The starting design was an antibody Fv that rested both of its variable domains on the bacterial RNA-binding protein YhbY. All structures and outcomes here were computed, so each verdict reflects a modelled interface rather than an experiment.

Target: MQLAGFQRKHLKGLAHGLKPIVFVGKEGLTDPVHDAVEEALLGHELIKVRFLDFKDQRKDLAEKLAKKSQSALVGMIGHLAILYRPHPEPEHRRVELPTKKDKKEKKKDK

Starting design: VH: QVKLQQSGAEFVKAGASVKLSCKTSGYTFTDFKMHWVKQSPGQGLEWIGEINPYKDETNYNQKFKGKATLTVDKSSSTAYMHLNSLTSEDSAVYYCTSEYDDPGSWGQGTTVTVSS VL: DIELTQSPLSLPVSLGDQASISCTSSQSLLPFKNVYFLHWYLQKPGQSPKLLIYTAYYRQSGVPDRFSGSGSGTDFTLKISRVEAADLGIYFCSQDSQLPDTFGGGTKLEIK

Predicted complex (target, then binder):
Amino acid sequence: MQLAGFQRKHLKGLAHGLKPIVFVGKEGLTDPVHDAVEEALLGHELIKVRFLDFKDQRKDLAEKLAKKSQSALVGMIGHLAILYRPHPEPEHRRVELPTKKDKKEKKKDK
Amino acid sequence: QVKLQQSGAEFVKAGASVKLSCKTSGYTFTDFKMHWVKQSPGQGLEWIGEINPYKDETNYNQKFKGKATLTVDKSSSTAYMHLNSLTSEDSAVYYCTSEYDDPGSWGQGTTVTVSS
Amino acid sequence: DIELTQSPLSLPVSLGDQASISCTSSQSLLPFKNVYFLHWYLQKPGQSPKLLIYTAYYRQSGVPDRFSGSGSGTDFTLKISRVEAADLGIYFCSQDSQLPDTFGGGTKLEIK
């Protein structure tokens, strides 16, 4: 999933203060971890992932998680990874992304 | 190295106010919430409240609403707690604690002693 | 408010013993797929509390593997497989599943 820069900023701003709900232990990207990511994205669309180890590898692991879940890696807040995937059914979506149209309207209002 | 350096001990009279500080280093201050916790002598820990320094949003334990006010200064990476109308029941050690996940996310504590 | 009740209040041990500390919440900690926002801290004399276990099961960086957390629903346990002198102090559980955050009353781990 591809995100424009202003969309990443928006999602990162929304992610501040969220608690991580997916945890990656010493065993790495196990099937239970991938299942947890899938369920968290379906329930919350925007999630944080905590790595219990893997200091220098955290971003690479986060990219692998995003690829497998077909989500976007929005970025990192500290050492937590931010993943985003909108709900497949539009009426169940809770996280709104700004578009180029919304960006134009925001500038006009200023 | 993550470090939460709290301000020094306070010895104040009942009815006064104090402002405690918690200066952070070693991580991006605005990335994580800051919490404040009270430890009374011989007692457990009480959560006072939290502040999201990115959004400047607070949540307080109802017990401490009107007693405590949490603020931040983003430019100095410092969190503050203002305690008003002090009584002897406010005599305690006060900790700041960051949601950052490395060791050392608690400050060393600030002792407040309130005399009548 | 969620009340956390720790047991025992005092736990005398010999070095090398196994120790087990209980934390019981007044209501379920609202799990999301086995994520319980229940944490364990150790406070050594003259020091601030230090995080040992977060979300019931996961050791904080630098915490030895002789520490383990378990439990679900309302009943949670911290175990120490072989107590060392460095493990002595007061253990607290905490929850941040619902505001306000709350702490257990503490369990003092001390030498017999």

Numbering runs sequentially along each chain, not by an antibody scheme. Binder residues are marked heavy or light, and all others belong to the target.

In CDR-H1, heavy D31 and heavy F32 covered the patch around I77, G78 and L80. Heavy K33 and heavy Y54 met the helix carrying G13, H16 and G17, while heavy D101 formed a salt bridge with R50. CDR-L1 reached across I21 toward E39 and A40, light Y54, light T55 and light Y58 gathered around F23, and light D96 paired with K19.

The first step, heavy T30L + Y54T, was predicted to impair binding severely. Heavy Y54 had lain against G13 and H16, whereas heavy T30 only grazed H16. The variant could not be placed reliably. A threonine probably cannot cover the helix as a flat ring does, although the two mutations were not separated.

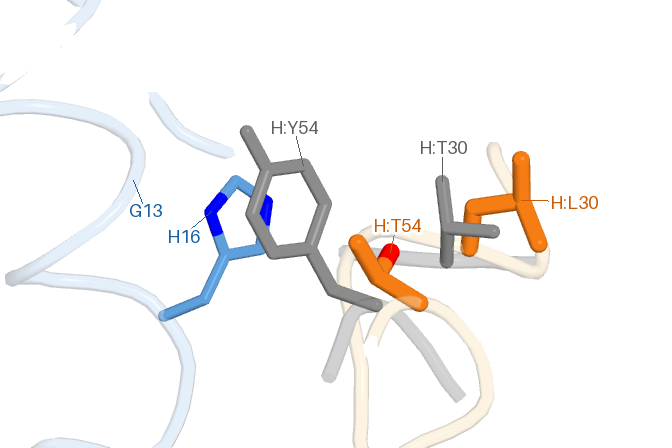
Heavy T30L + Y54T laid onto the earlier pose near G13 and H16, with old side chains gray, new ones orange and target residues blue. Here and below, any dashes link polar atoms that lie close in one sampled model; the description keeps to bonds found in a majority of the models.

With light F32L + F37Y + S97T, predicted affinity was higher, and this design became the template, the base for further mutations. Light Y37 still lay against K19 and added a hydrogen bond to the P20 backbone, presumably through its new hydroxyl. Light L32 gave up the phenylalanine's contacts with I21, A40 and H44, and light T97 made no lasting contact. The new bond is a plausible, unproven source of the gain.

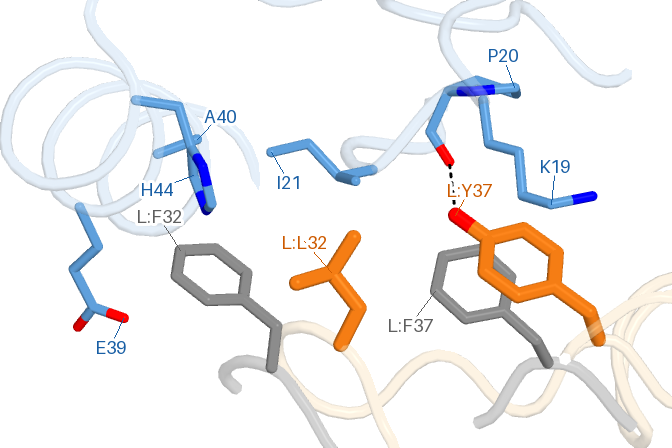
Light F37Y and light F32L with K19, P20, I21, A40 and H44.

Heavy D101W + D102T with light Y37R was expected to be a much weaker binder, and gave no dependable pose. The step removed the acid that paired with R50 and the tyrosine that bonded to P20. It also put an arginine where the template met K19, so charge repulsion may have contributed.

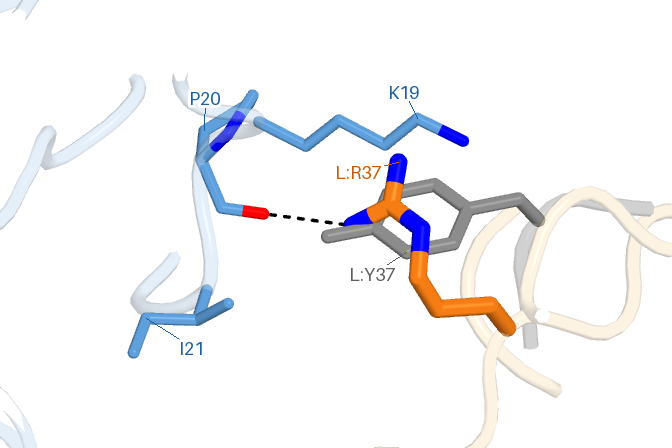
Light Y37R beside K19, P20 and I21.

Heavy K55N + D102G was predicted to improve binding and was carried forward. Heavy N55 lost the lysine's hydrogen bond to the H16 backbone, and heavy position 102 stayed at the fringe near R50. Elsewhere, heavy Y100 gained a backbone hydrogen bond to H79, while heavy F32 left I77 and the heavy D101 salt bridge disappeared. Glycine may have let CDR-H3 settle differently.

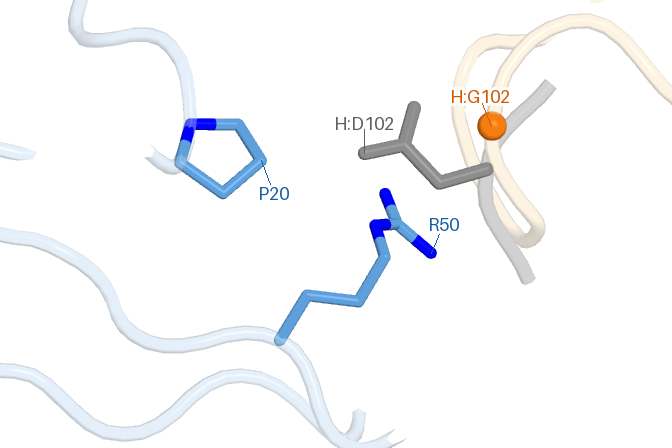
Heavy D102G near P20 and R50.

Predicted affinity was lower for heavy F32W with light K33N. The tryptophan kept L80 but traded G78 and H79 for I77, and the hydrogen bonds from heavy D31 to G78 and heavy Y100 to H79 vanished, suggesting that the larger ring disturbed its neighbours. Light N33 exchanged the salt bridge with E39 for a bond to the I21 backbone. Heavy D101 regained its pairing with R50, which was not enough.

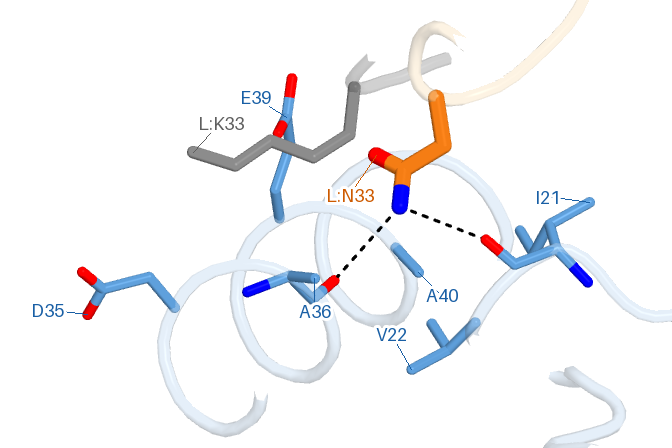
Light K33N among I21, A36, E39 and A40.

The next step, heavy Y100T with light T55V + D96W, was predicted to impair binding. Heavy T100 only brushed R50, where the tyrosine had rested on H79 and made backbone hydrogen bonds to both residues. Light W96 kept the backbone bond to K19 but could not form the salt bridge, and light V55 stayed on F23. Either the lost tyrosine or the lost charge could explain the result.

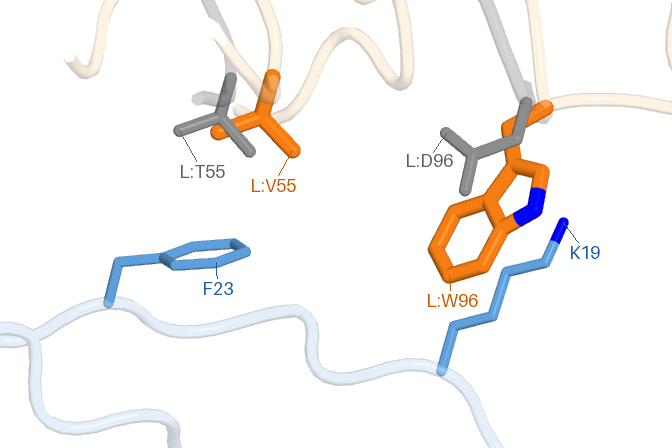
Light D96W and light T55V with K19 and F23.

For heavy F32Q with light D96R, predicted affinity was far lower, and the model found no convincing placement. The glutamine removed a ring from G78, H79 and L80, while the arginine reversed the charge facing K19. Both chains probably lost an anchor at once.

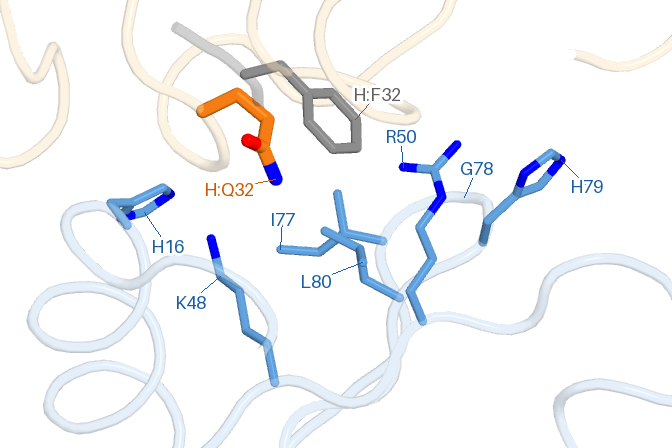
Heavy F32Q near I77, G78, H79 and L80.

Light L32F + Y37F, which restored both original phenylalanines, was expected to be a weaker binder. Light F32 spread beyond I21 onto E39, A40 and H44, but light K33 stopped packing against E39, and light F37 could not bond to P20. Neither the broader coverage nor a restored salt bridge from heavy D101 to R50 appeared to compensate.

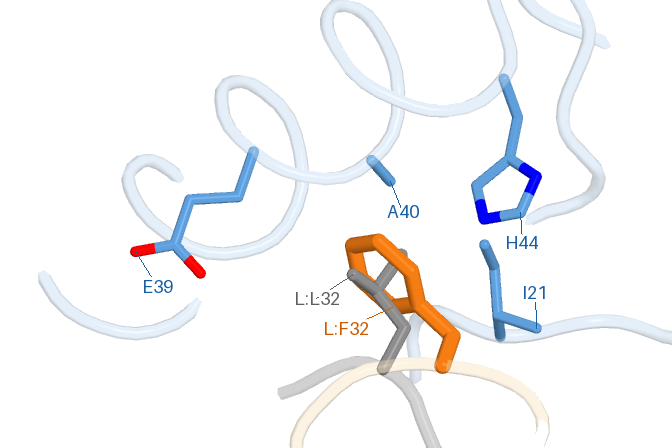
Light L32F with I21, E39, A40 and H44.

Light L30Q + P31A was expected to be a stronger binder and became the template. Neither original residue had held a contact, and light Q30 still held none, but light A31 settled against I21. Light K33 also swapped its packing on E39 for a backbone hydrogen bond. Removing the rigid proline may have let CDR-L1 fit this surface more closely.

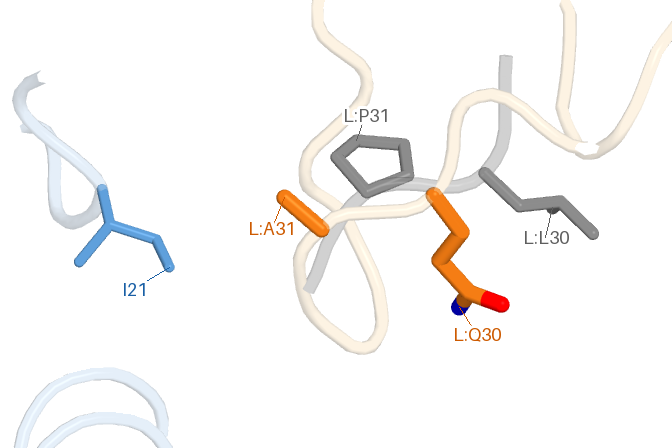
Light P31A and light L30Q near I21.

Heavy P103L with light V35L + D101N was predicted to improve binding, and all three mutations were kept. Only light L35 touched the target steadily, retaining F23 and reaching I21 with its longer side chain. Heavy F32 lost contact with G78, as did light Y54 with L52. Better filling of the hydrophobic patch is a reasonable explanation, though the other two mutations may have acted through loop shape.

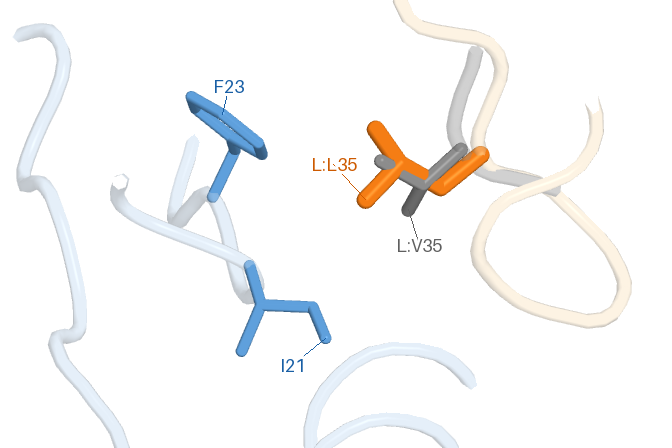
Light V35L beside I21 and F23.

When light L32F + Y37F was repeated on this template, predicted affinity was much lower. Light L32 by now touched I21, E39 and A40, and the phenylalanine gave up I21 for H44. The bond to P20 was lost again, and light K33 exchanged its backbone bond to E39 for a salt bridge. The remodelled loop may have been less tolerant of this pair.

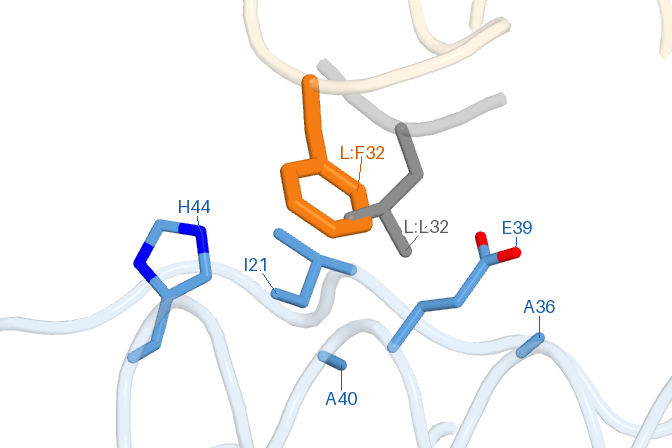
Light L32F among I21, A36, E39, A40 and H44.

Heavy D31F with light L32V + Y54G was predicted to impair binding sharply. Heavy F31 touched H16 and I77 but lost the aspartate's bond to the G78 backbone. The shorter light V32 scarcely reached the target, and light G54 had no side chain to offer F23. Hydrogen bonds to G17 and H79 also disappeared, so the damage seemed spread across the interface.

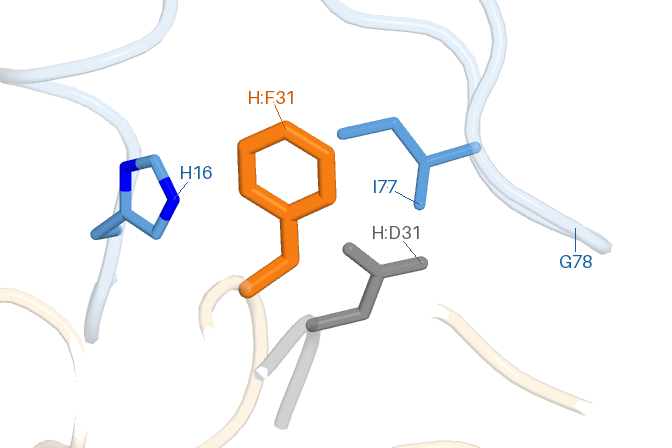
Heavy D31F with H16, I77 and G78.

Combining heavy F32H with light L32F gave far lower predicted affinity. Light F32 touched the same residues as the leucine, but the more polar heavy H32 only skimmed I77 and L80 instead of resting on H79 and L80. The heavy chain's hydrogen bonds to G17, G78 and H79 went too, hinting that heavy F32 helped hold its neighbours in place.

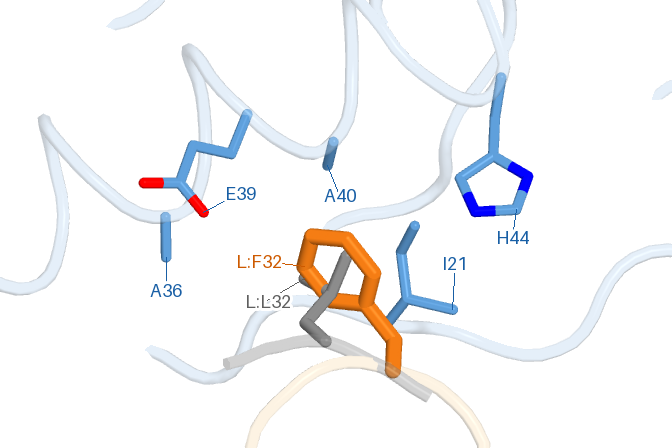
Light L32F near I21, E39, A40 and H44.

Heavy Y54E + Y100T with light D96Q was expected to be a far weaker binder. No trustworthy pose remained, so only the old contacts offer an explanation. The step removed the rings that covered G13, H16 and H79 and neutralised the acid beside K19, and any of these losses could have mattered.

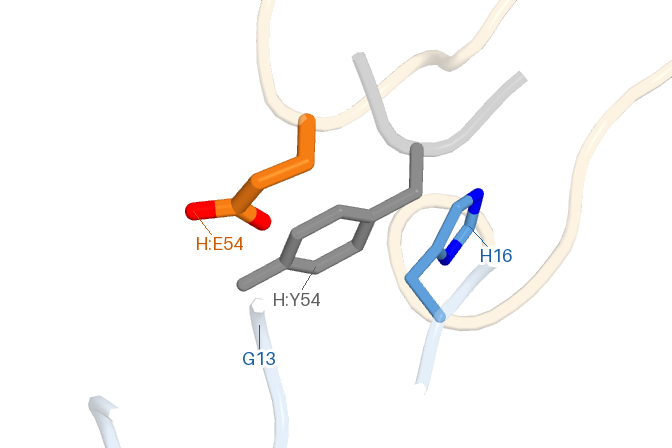
Heavy Y54E beside G13 and H16.

Predicted affinity was lower with heavy F32D and light K33R + Y58N. Light R33 kept the backbone bond to E39 and added packing and a salt bridge there, and CDR-H3 gained backbone bonds to R50. However, heavy D32 left H79 and hardly reached L80, while light N58 let go of F23 and L52. The added polar contacts apparently could not replace two aromatic side chains.

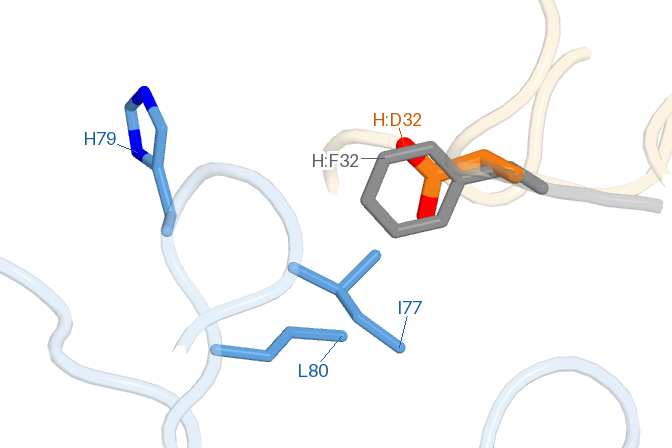
Heavy F32D near I77, H79 and L80.

Light L32F + L35V was predicted to impair binding. The phenylalanine added H44 to the leucine's contacts, while the shorter valine held I21 but lost F23. Heavy K33 lost its bond to G17, and light K33 its bond to E39. Valine had reached only F23 earlier and only I21 here, suggesting that it was too short to span both.

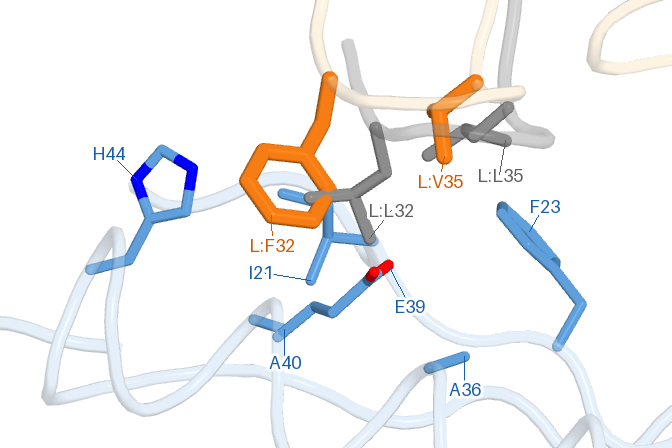
Light L32F + L35V with I21, F23, E39, A40 and H44.

With light Q60Y + D96R, the design was expected to be a much weaker binder. Light Y60 lost only a glancing contact with R50. Light R96 kept the backbone bond to K19 but no longer packed against it. These modest contact changes do not explain so large a drop, though repulsion between arginine and lysine might.

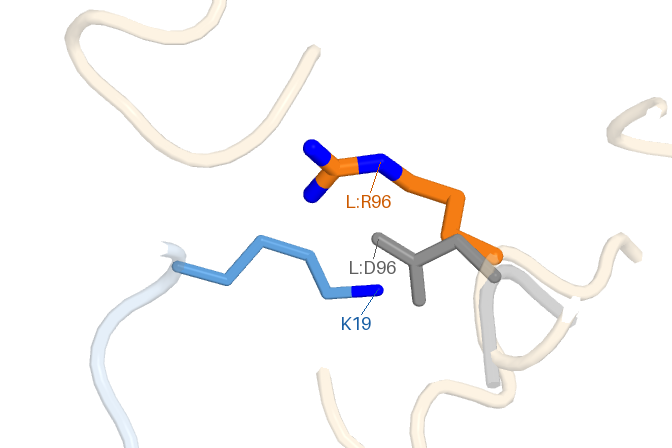
Light D96R beside K19.

Heavy K33Y with light T55S was predicted to impair binding greatly, leaving no reliable pose. Heavy K33 had lain against G17 and bonded to its backbone, a role that may suit a slender, flexible lysine better than a bulky ring. The serine also removed a methyl group from a residue touching F23, so the cause remained uncertain.

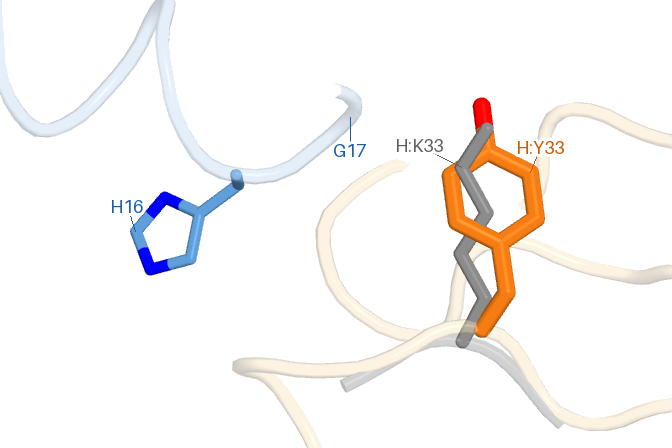
Heavy K33Y near H16 and G17.

The best design was therefore the template set at the tenth step, with a confidently modelled interface and far higher predicted affinity than the start. It carried heavy K55N + D102G + P103L and light L30Q + P31A + F32L + V35L + F37Y + S97T + D101N.

Final design: VH: QVKLQQSGAEFVKAGASVKLSCKTSGYTFTDFKMHWVKQSPGQGLEWIGEINPYNDETNYNQKFKGKATLTVDKSSSTAYMHLNSLTSEDSAVYYCTSEYDGLGSWGQGTTVTVSS VL: DIELTQSPLSLPVSLGDQASISCTSSQSLQALKNLYYLHWYLQKPGQSPKLLIYTAYYRQSGVPDRFSGSGSGTDFTLKISRVEAADLGIYFCSQDTQLPNTFGGGTKLEIK

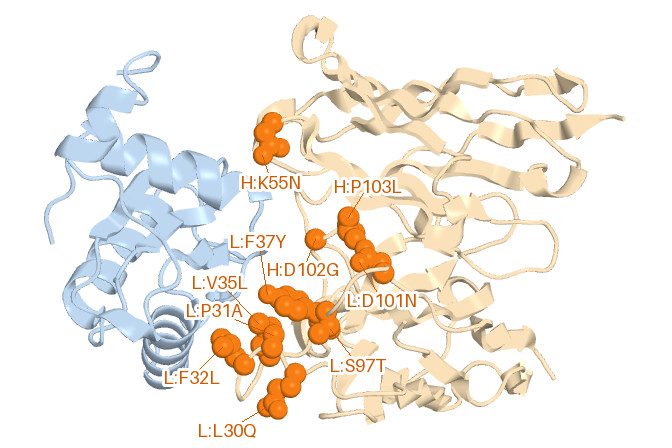
The whole final complex, with the target pale blue, the binder pale orange and side chains that differ from the start as orange spheres.

Because every step combined mutations, the preferences at single positions are inferences. On the heavy chain, the predictions favored aromatic rings: heavy F32 on H79 and L80, heavy Y54 on G13 and H16, and heavy Y100 on H79. Alongside them, heavy D31 and heavy K33 supplied hydrogen bonds to the target backbone at G78 and G17. On the light chain, they favored leucines at light 32 and 35 over I21 and its neighbours, a small alanine at light 31, and light Y54, light T55 and light Y58 around F23. The loop at K19 and P20 was best met by the acidic light D96 and the hydrogen-bonding light Y37.

The predictions disfavored every variant that replaced heavy F32, returned phenylalanine to light 32, or put arginine beside K19. Salt bridges to R50 or E39 did not rescue designs that lost contacts elsewhere. What they favored overall was aromatic and leucine packing, held in place by hydrogen bonds to the target's backbone.